# Nanobody swaps against a Gualtarvirus DUF2693 domain-containing protein

The target was a DUF2693 domain-containing protein from Gualtarvirus.

Target sequence: MELTDTQYIHIRELLRATLKSDTCKVVFIKADGTERIIRCTLDFDIIPEEHYPQTNQEQIIESNDKLKRTAIRVFDVDSLGWRSFKPETVVSINGIKTKDLGIF

Starting nanobody, numbered sequentially along the chain: QVQLVESGGGLVQAGGSLRLSCAASGATSSLKYMTWFRQAPGKEREFVAAVLLSNGATTYLPSVKGRFTISRDNAKNTVYLQMSSLKPEDTAVYYCGGTTRRNFLRPSAYDYWGQGTQVTVSS

All structures were predicted, and every binding outcome was inferred from them rather than measured.

## Trial 1: A57I and T99N

A57I with T99N yielded a binder predicted to grip the target far less firmly than the starting design, the first incumbent. Ala57 in CDR2 had rested against target Arg39, while Thr99 in CDR3 had no stable contact. The variant could not be placed reliably, and neither swap could be blamed alone.

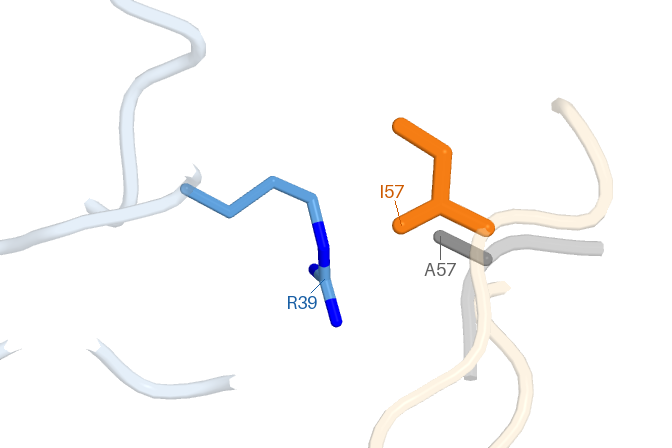
A57I beside target Arg39, with the old side chain gray, the new one orange and the target blue. Here and below, any dashes link polar atoms that lie close in one sampled model; a bond that most other predictions lack is treated as absent in the text.

## Trial 2: R106Q

In the R106Q variant, the predicted hold on the target was weaker. Arg106 in CDR3 had hydrogen-bonded to target Tyr52 and the backbone of target Phe44, Asp45 and Ile47. No dependable pose emerged, but the shorter, neutral glutamine probably could not span those partners.

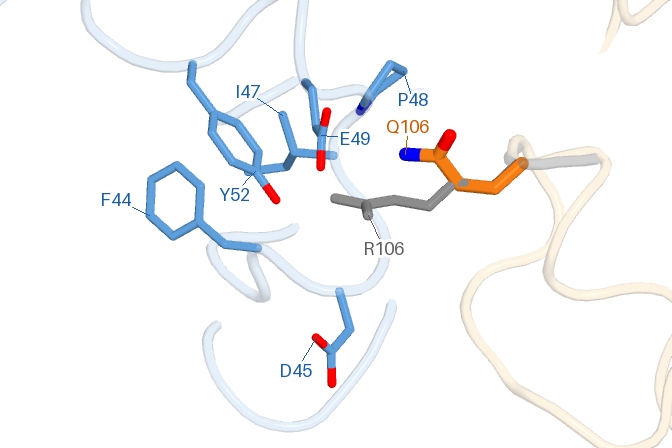
R106Q with target Phe44, Asp45, Ile47 and Tyr52.

## Trial 3: N103L and R106Y

N103L and R106Y were evaluated together, and the computed effect on binding was strongly unfavorable. Asn103 in CDR3 had lain against target Asp45 and Ile46, on the loop that binder Arg106 also held. With both changed and the binding mode unresolved, their effects could not be separated.

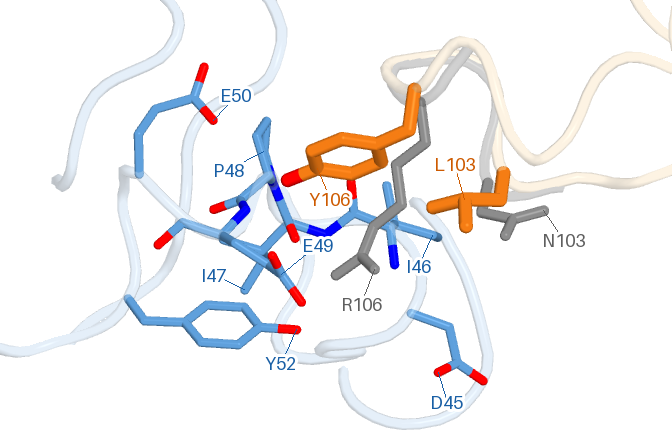
N103L and R106Y laid onto the incumbent's pose, near target Asp45 through Glu50 and Tyr52.

## Trial 4: T58S and N103Y

T58S with N103Y gave a much looser predicted grip than the incumbent's. Thr58 in CDR2 had made a backbone hydrogen bond with target Arg39, which serine could in principle keep. A bulky tyrosine may have crowded target Asp45 and Ile46, although no trustworthy pose confirmed this.

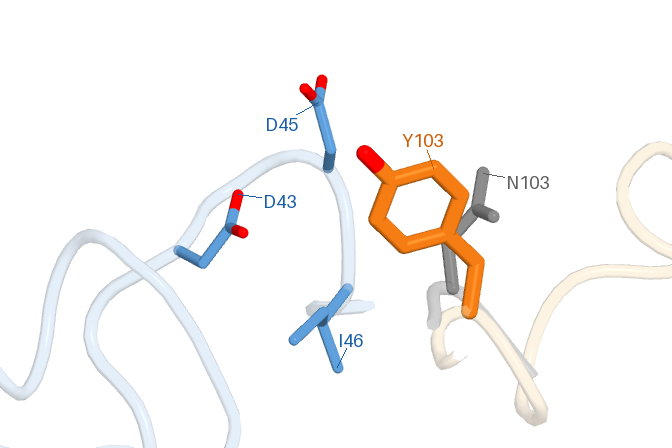
N103Y with target Asp43, Asp45 and Ile46.

## Trial 5: L105D

In the L105D variant, the modelled hold was much weaker. Leu105 in CDR3 had nestled against target Pro48 and Leu80, whereas the variant found no settled position. Aspartate is costly to strip of water, and these nonpolar partners probably offered nothing in return.

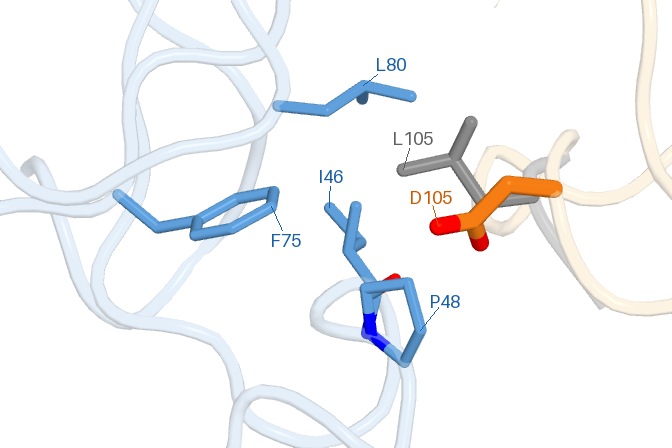
L105D laid onto the incumbent's pose, among target Ile46, Pro48, Phe75 and Leu80.

## Trial 6: R102N and R106Y

The predicted effect of R102N with R106Y was strongly unfavorable. Arg102 in CDR3 had formed salt bridges with target Asp43 and Asp45 and leaned on target Asp22 and Ile46. Losing its charge may have hurt, but the second swap and an uncertain pose left the cause open.

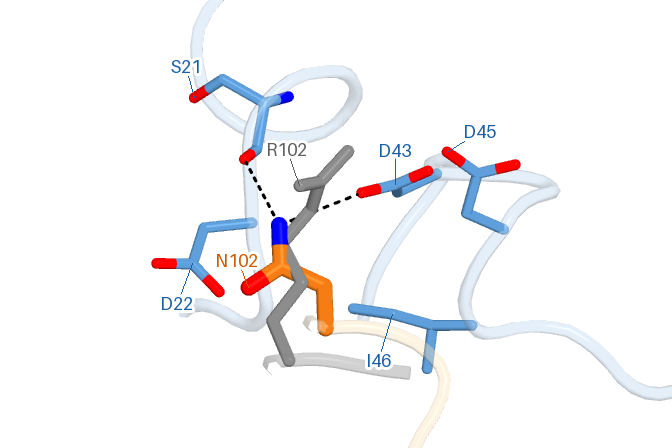
R102N with target Ser21, Asp22, Asp43, Asp45 and Ile46.

## Trial 7: F104R and L105N

F104R with L105N produced a binder expected to grip far less firmly. Binder Phe104 had covered target Val77, and binder Leu105 had covered target Pro48 and Leu80. The variant lacked a convincing placement, plausibly because polar side chains suited this hydrophobic patch poorly.

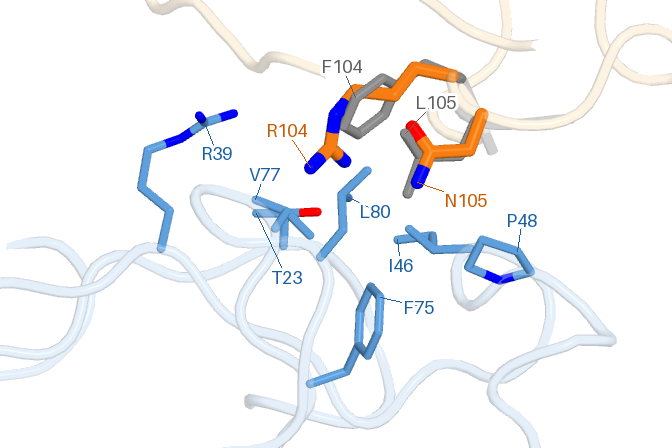
F104R and L105N laid onto the incumbent's pose, near target Pro48, Phe75, Val77 and Leu80.

## Trial 8: N103P and R106V

With N103P and R106V, the computed hold was much weaker, and the binder's position became uncertain. Valine could not reproduce the side-chain hydrogen bonds of binder Arg106, and proline may have distorted CDR3 beside target Asp45 and Ile46. Either swap could have been responsible.

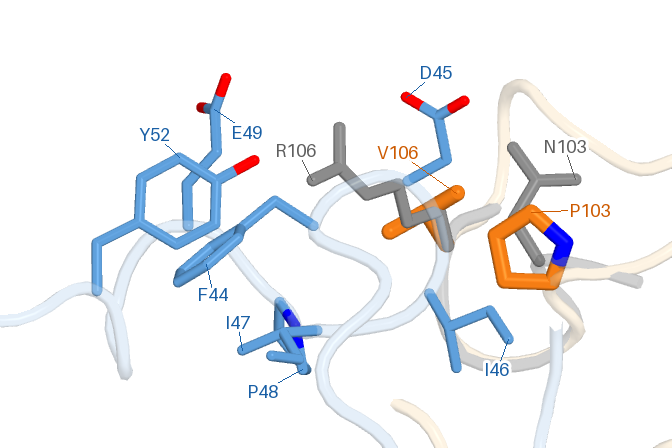
N103P and R106V laid onto the incumbent's pose, near target Phe44 through Glu49 and Tyr52.

## Trial 9: R106I

R106I was evaluated alone, and the prediction was strongly unfavorable. Although no clear pose resulted, isoleucine has no polar group to offer target Tyr52 or the nearby target backbone. Hydrophobic bulk alone thus seemed insufficient here.

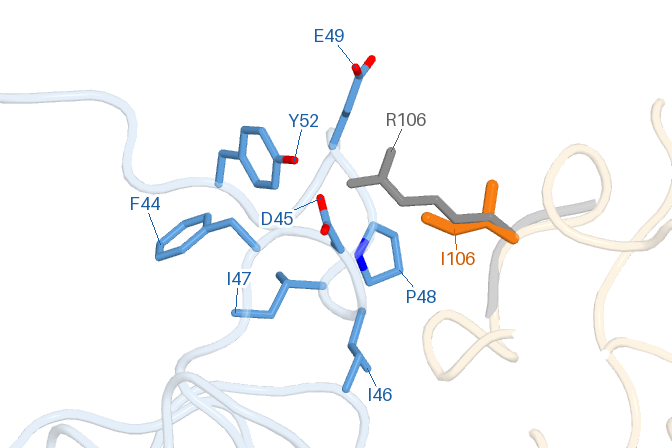
R106I with target Phe44 through Glu49 and Tyr52.

## Trial 10: T58N

T58N yielded a binder predicted to grip less firmly than the incumbent, with no well-defined pose. Binder Thr58 had met target Arg39 through a backbone hydrogen bond, so the contacts did not explain why its side chain mattered.

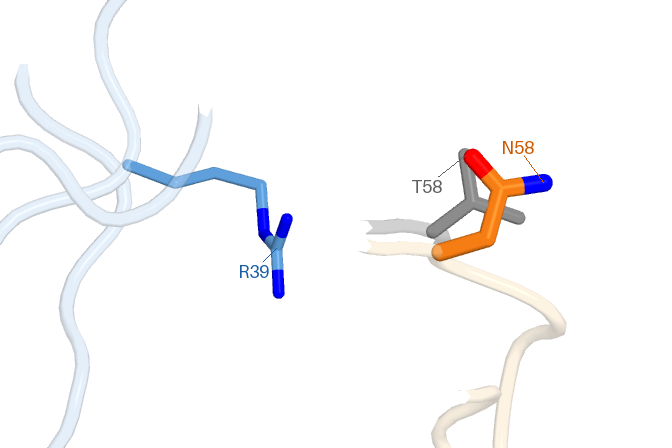
T58N with target Arg39.

## Trial 11: T100E and R102K

In the variant carrying T100E and R102K, the predicted hold was stronger, and it became the incumbent. Binder Lys102 kept the salt bridge to target Asp43 and the packing against target Asp22 and Ile46. It gave up the bridge to target Asp45 and gained a hydrogen bond to the backbone of target Ser21. Lysine may have fitted this acidic site better, but binder Glu100 could also have contributed, although that position had no steady contact before or after.

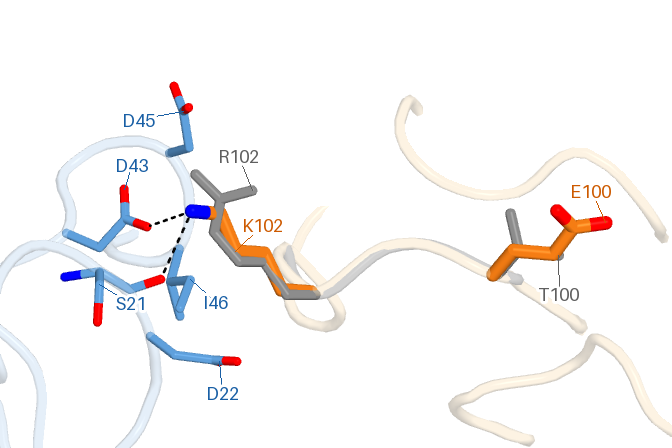
T100E and R102K with target Ser21, Asp22, Asp43, Asp45 and Ile46.

## Trial 12: K102N

Against the new incumbent, the computed effect of K102N was strongly unfavorable, and the complex was poorly defined. Asparagine could not form the salt bridge to target Asp43 and was probably too short to reach target Ser21. This single swap suggested that binder position 102 needed a long, positive side chain.

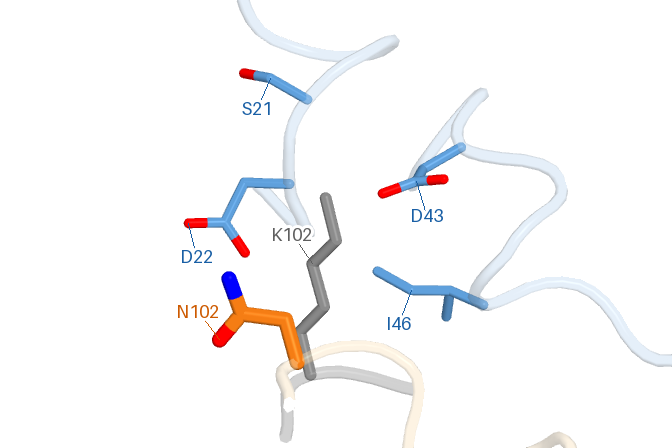
K102N with target Ser21, Asp22, Asp43 and Ile46.

## Trial 13: F104V and L105R

F104V with L105R left the modelled grip far less firm and the pose in doubt. Valine offered less surface to target Val77, while arginine brought charge to the position that had faced target Pro48 and Leu80. Either may have spoiled the nonpolar packing.

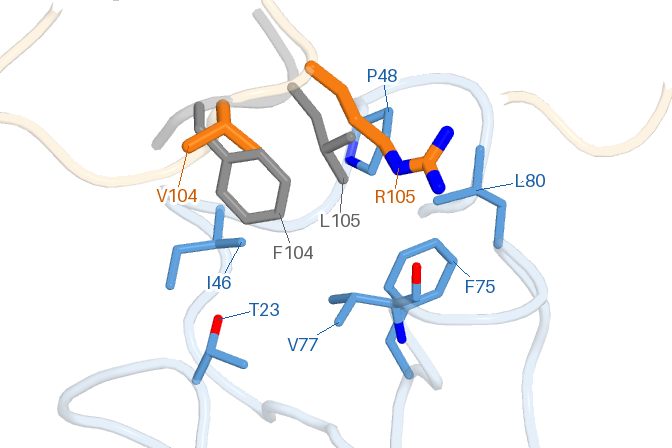
F104V and L105R laid onto the incumbent's pose, near target Pro48, Phe75, Val77 and Leu80.

## Trial 14: L105F and R106I

With L105F and R106I, the expected hold was much weaker, and no reliable arrangement emerged. Binder Arg106 had retained its hydrogen bonds and now also pressed against target Asp45. Because R106I alone had already been damaging, the trial revealed little about phenylalanine at binder position 105.

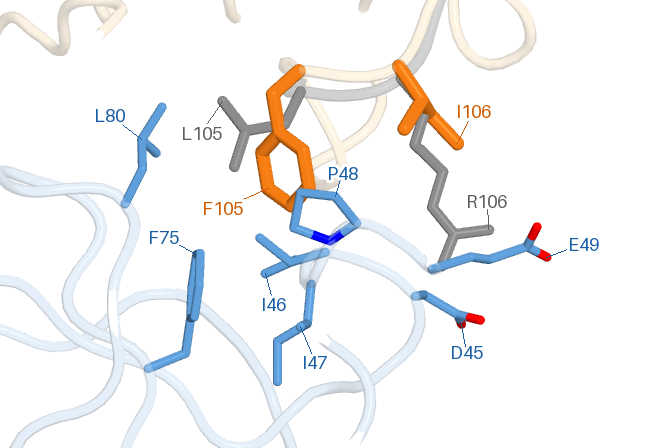
L105F and R106I laid onto the incumbent's pose, near target Asp45 through Glu49, Phe75 and Leu80.

## Trial 15: T58K and L105E

T58K and L105E were evaluated together, and the prediction was strongly unfavorable, with no credible placement. As with L105D, a carboxylate probably suited target Pro48 and Leu80 poorly. Replacing binder Thr58, which had bonded to target Arg39, may have added to the loss.

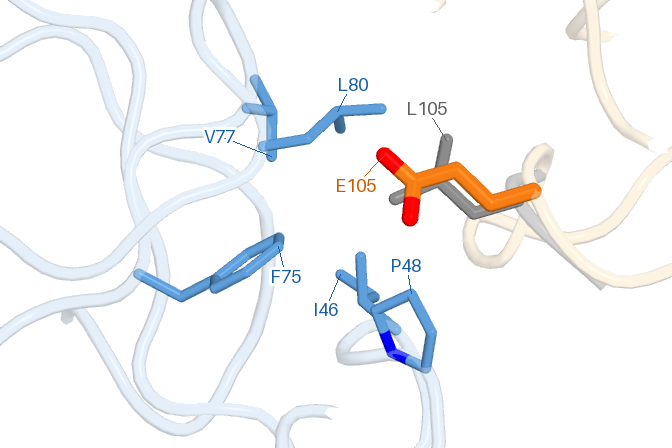
L105E laid onto the incumbent's pose, near target Ile46, Pro48, Phe75, Val77 and Leu80.

## Trial 16: N55D

N55D yielded a binder predicted to grip more firmly, and it joined T100E and R102K in the incumbent. Neither asparagine nor aspartate at this CDR2 position touched the target consistently, so the contacts did not explain the gain. An effect on loop shape was one possibility.

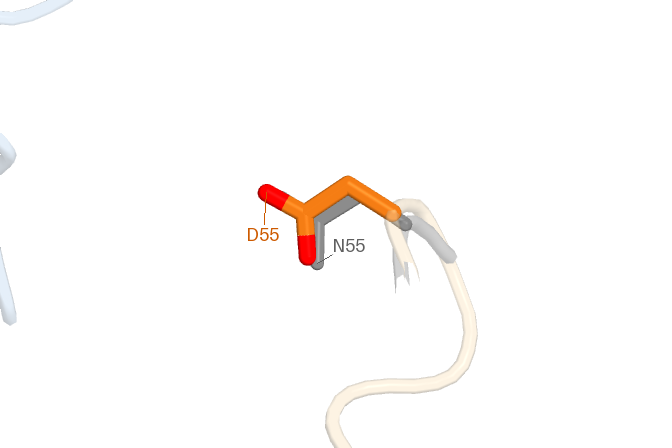
N55D, with no target residue near enough to be drawn.

## Trial 17: K32Y and R106G

In the variant with K32Y and R106G, the computed hold was much weaker. Lys32 in CDR1 had formed a salt bridge with target Asp22, which tyrosine could not replace, and glycine left no side chain to reach target Tyr52 or the nearby backbone. The pose was unresolved, as was each swap's share of the loss.

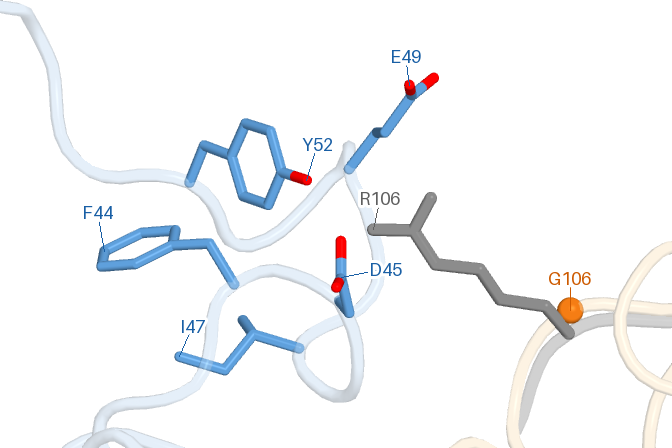
R106G laid onto the incumbent's pose, near target Phe44, Asp45, Ile47, Glu49 and Tyr52.

## Trial 18: N103S and R106Y

The predicted effect of N103S with R106Y was favorable, and both swaps were carried forward. Binder Ser103 hydrogen-bonded to the backbone of target Asp45, a residue that asparagine had only rested against. Binder Tyr106 lost arginine's bonds to the backbone of target Phe44 and Asp45 but kept those to target Tyr52 and the Ile47 backbone. It also bonded to the backbone of target Glu49 and lay along target Ile46, Ile47, Pro48 and Glu49.

Tyrosine's broad ring and hydrogen-bonding capacity plausibly suited this loop. However, R106Y had fared very poorly alongside N103L or R102N in the starting design, so its value may have depended on its neighbors. Neither swap was tested alone.

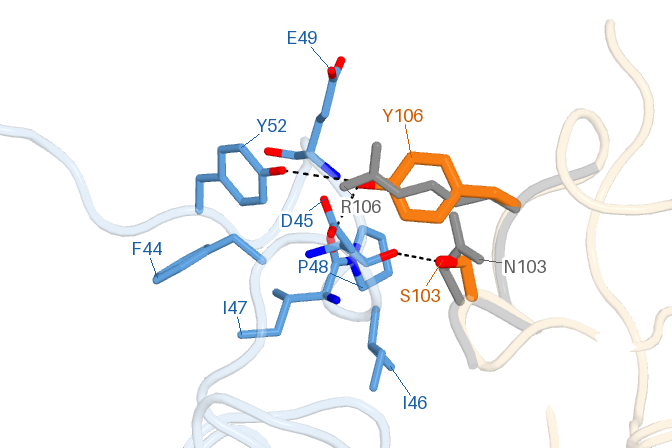
N103S and R106Y with target Phe44 through Glu49 and Tyr52.

## Trial 19: D55V

D55V gave a binder predicted to grip far less firmly, and the incumbent was retained. Binder Asp55 had no lasting target contact and the variant had no dependable pose, so the contacts offered no explanation. Aspartate and asparagine both accommodate tight turns, and branched valine may have strained CDR2.

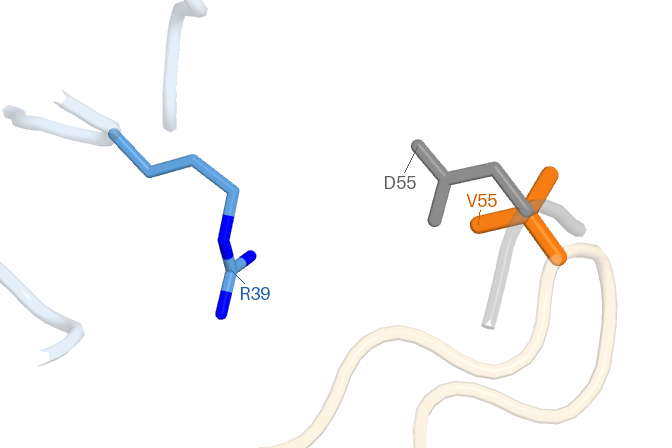
D55V with target Arg39.

## The resulting design

The best design came from trial 18 and carried N55D, T100E, R102K, N103S and R106Y. Its predicted binding was far better than the starting design's, with moderate confidence in the modelled interface.

Final sequence: QVQLVESGGGLVQAGGSLRLSCAASGATSSLKYMTWFRQAPGKEREFVAAVLLSDGATTYLPSVKGRFTISRDNAKNTVYLQMSSLKPEDTAVYYCGGTERKSFLYPSAYDYWGQGTQVTVSS

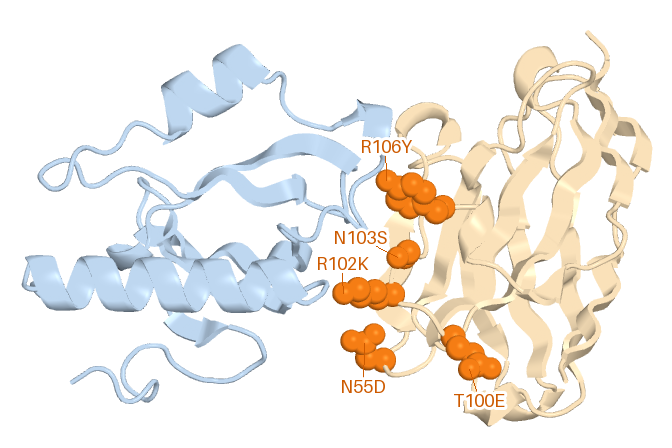
The whole final complex, with the target pale blue, the binder pale orange and the side chains that differ from the start as orange spheres.

## What the target wants from a binder

The predictions favored an interface carried by binder positions 102 to 106. Position 102 called for a long, positive side chain beside target Asp43. The preferred pair at 103 and 106 was a small, polar serine and a tyrosine, both hydrogen-bonding to the target backbone between Asp45 and Glu49. Between them, hydrophobic Phe104 and Leu105 covered target Ile46, Pro48, Val77 and Leu80, although Phe104 was never changed alone.

Other binder residues supported this core in the final model. Lys32 paired with target Asp22, Ala57 rested on target Arg39, and Phe47, Thr59 and Pro62 gathered around target Leu80. Binder Thr59 and Lys65 also bonded to the backbone of target Val77 and Asp78, respectively. Aspartate at binder position 55 and threonine at 58 were favored for reasons the contacts did not reveal.

The predictions argued most directly against a short, neutral residue at binder position 102, negative charge at 105, isoleucine or glutamine at 106, and valine at 55. Paired swaps also suggested, less certainly, avoiding bulk or proline at 103 and positive charge at 104 or 105.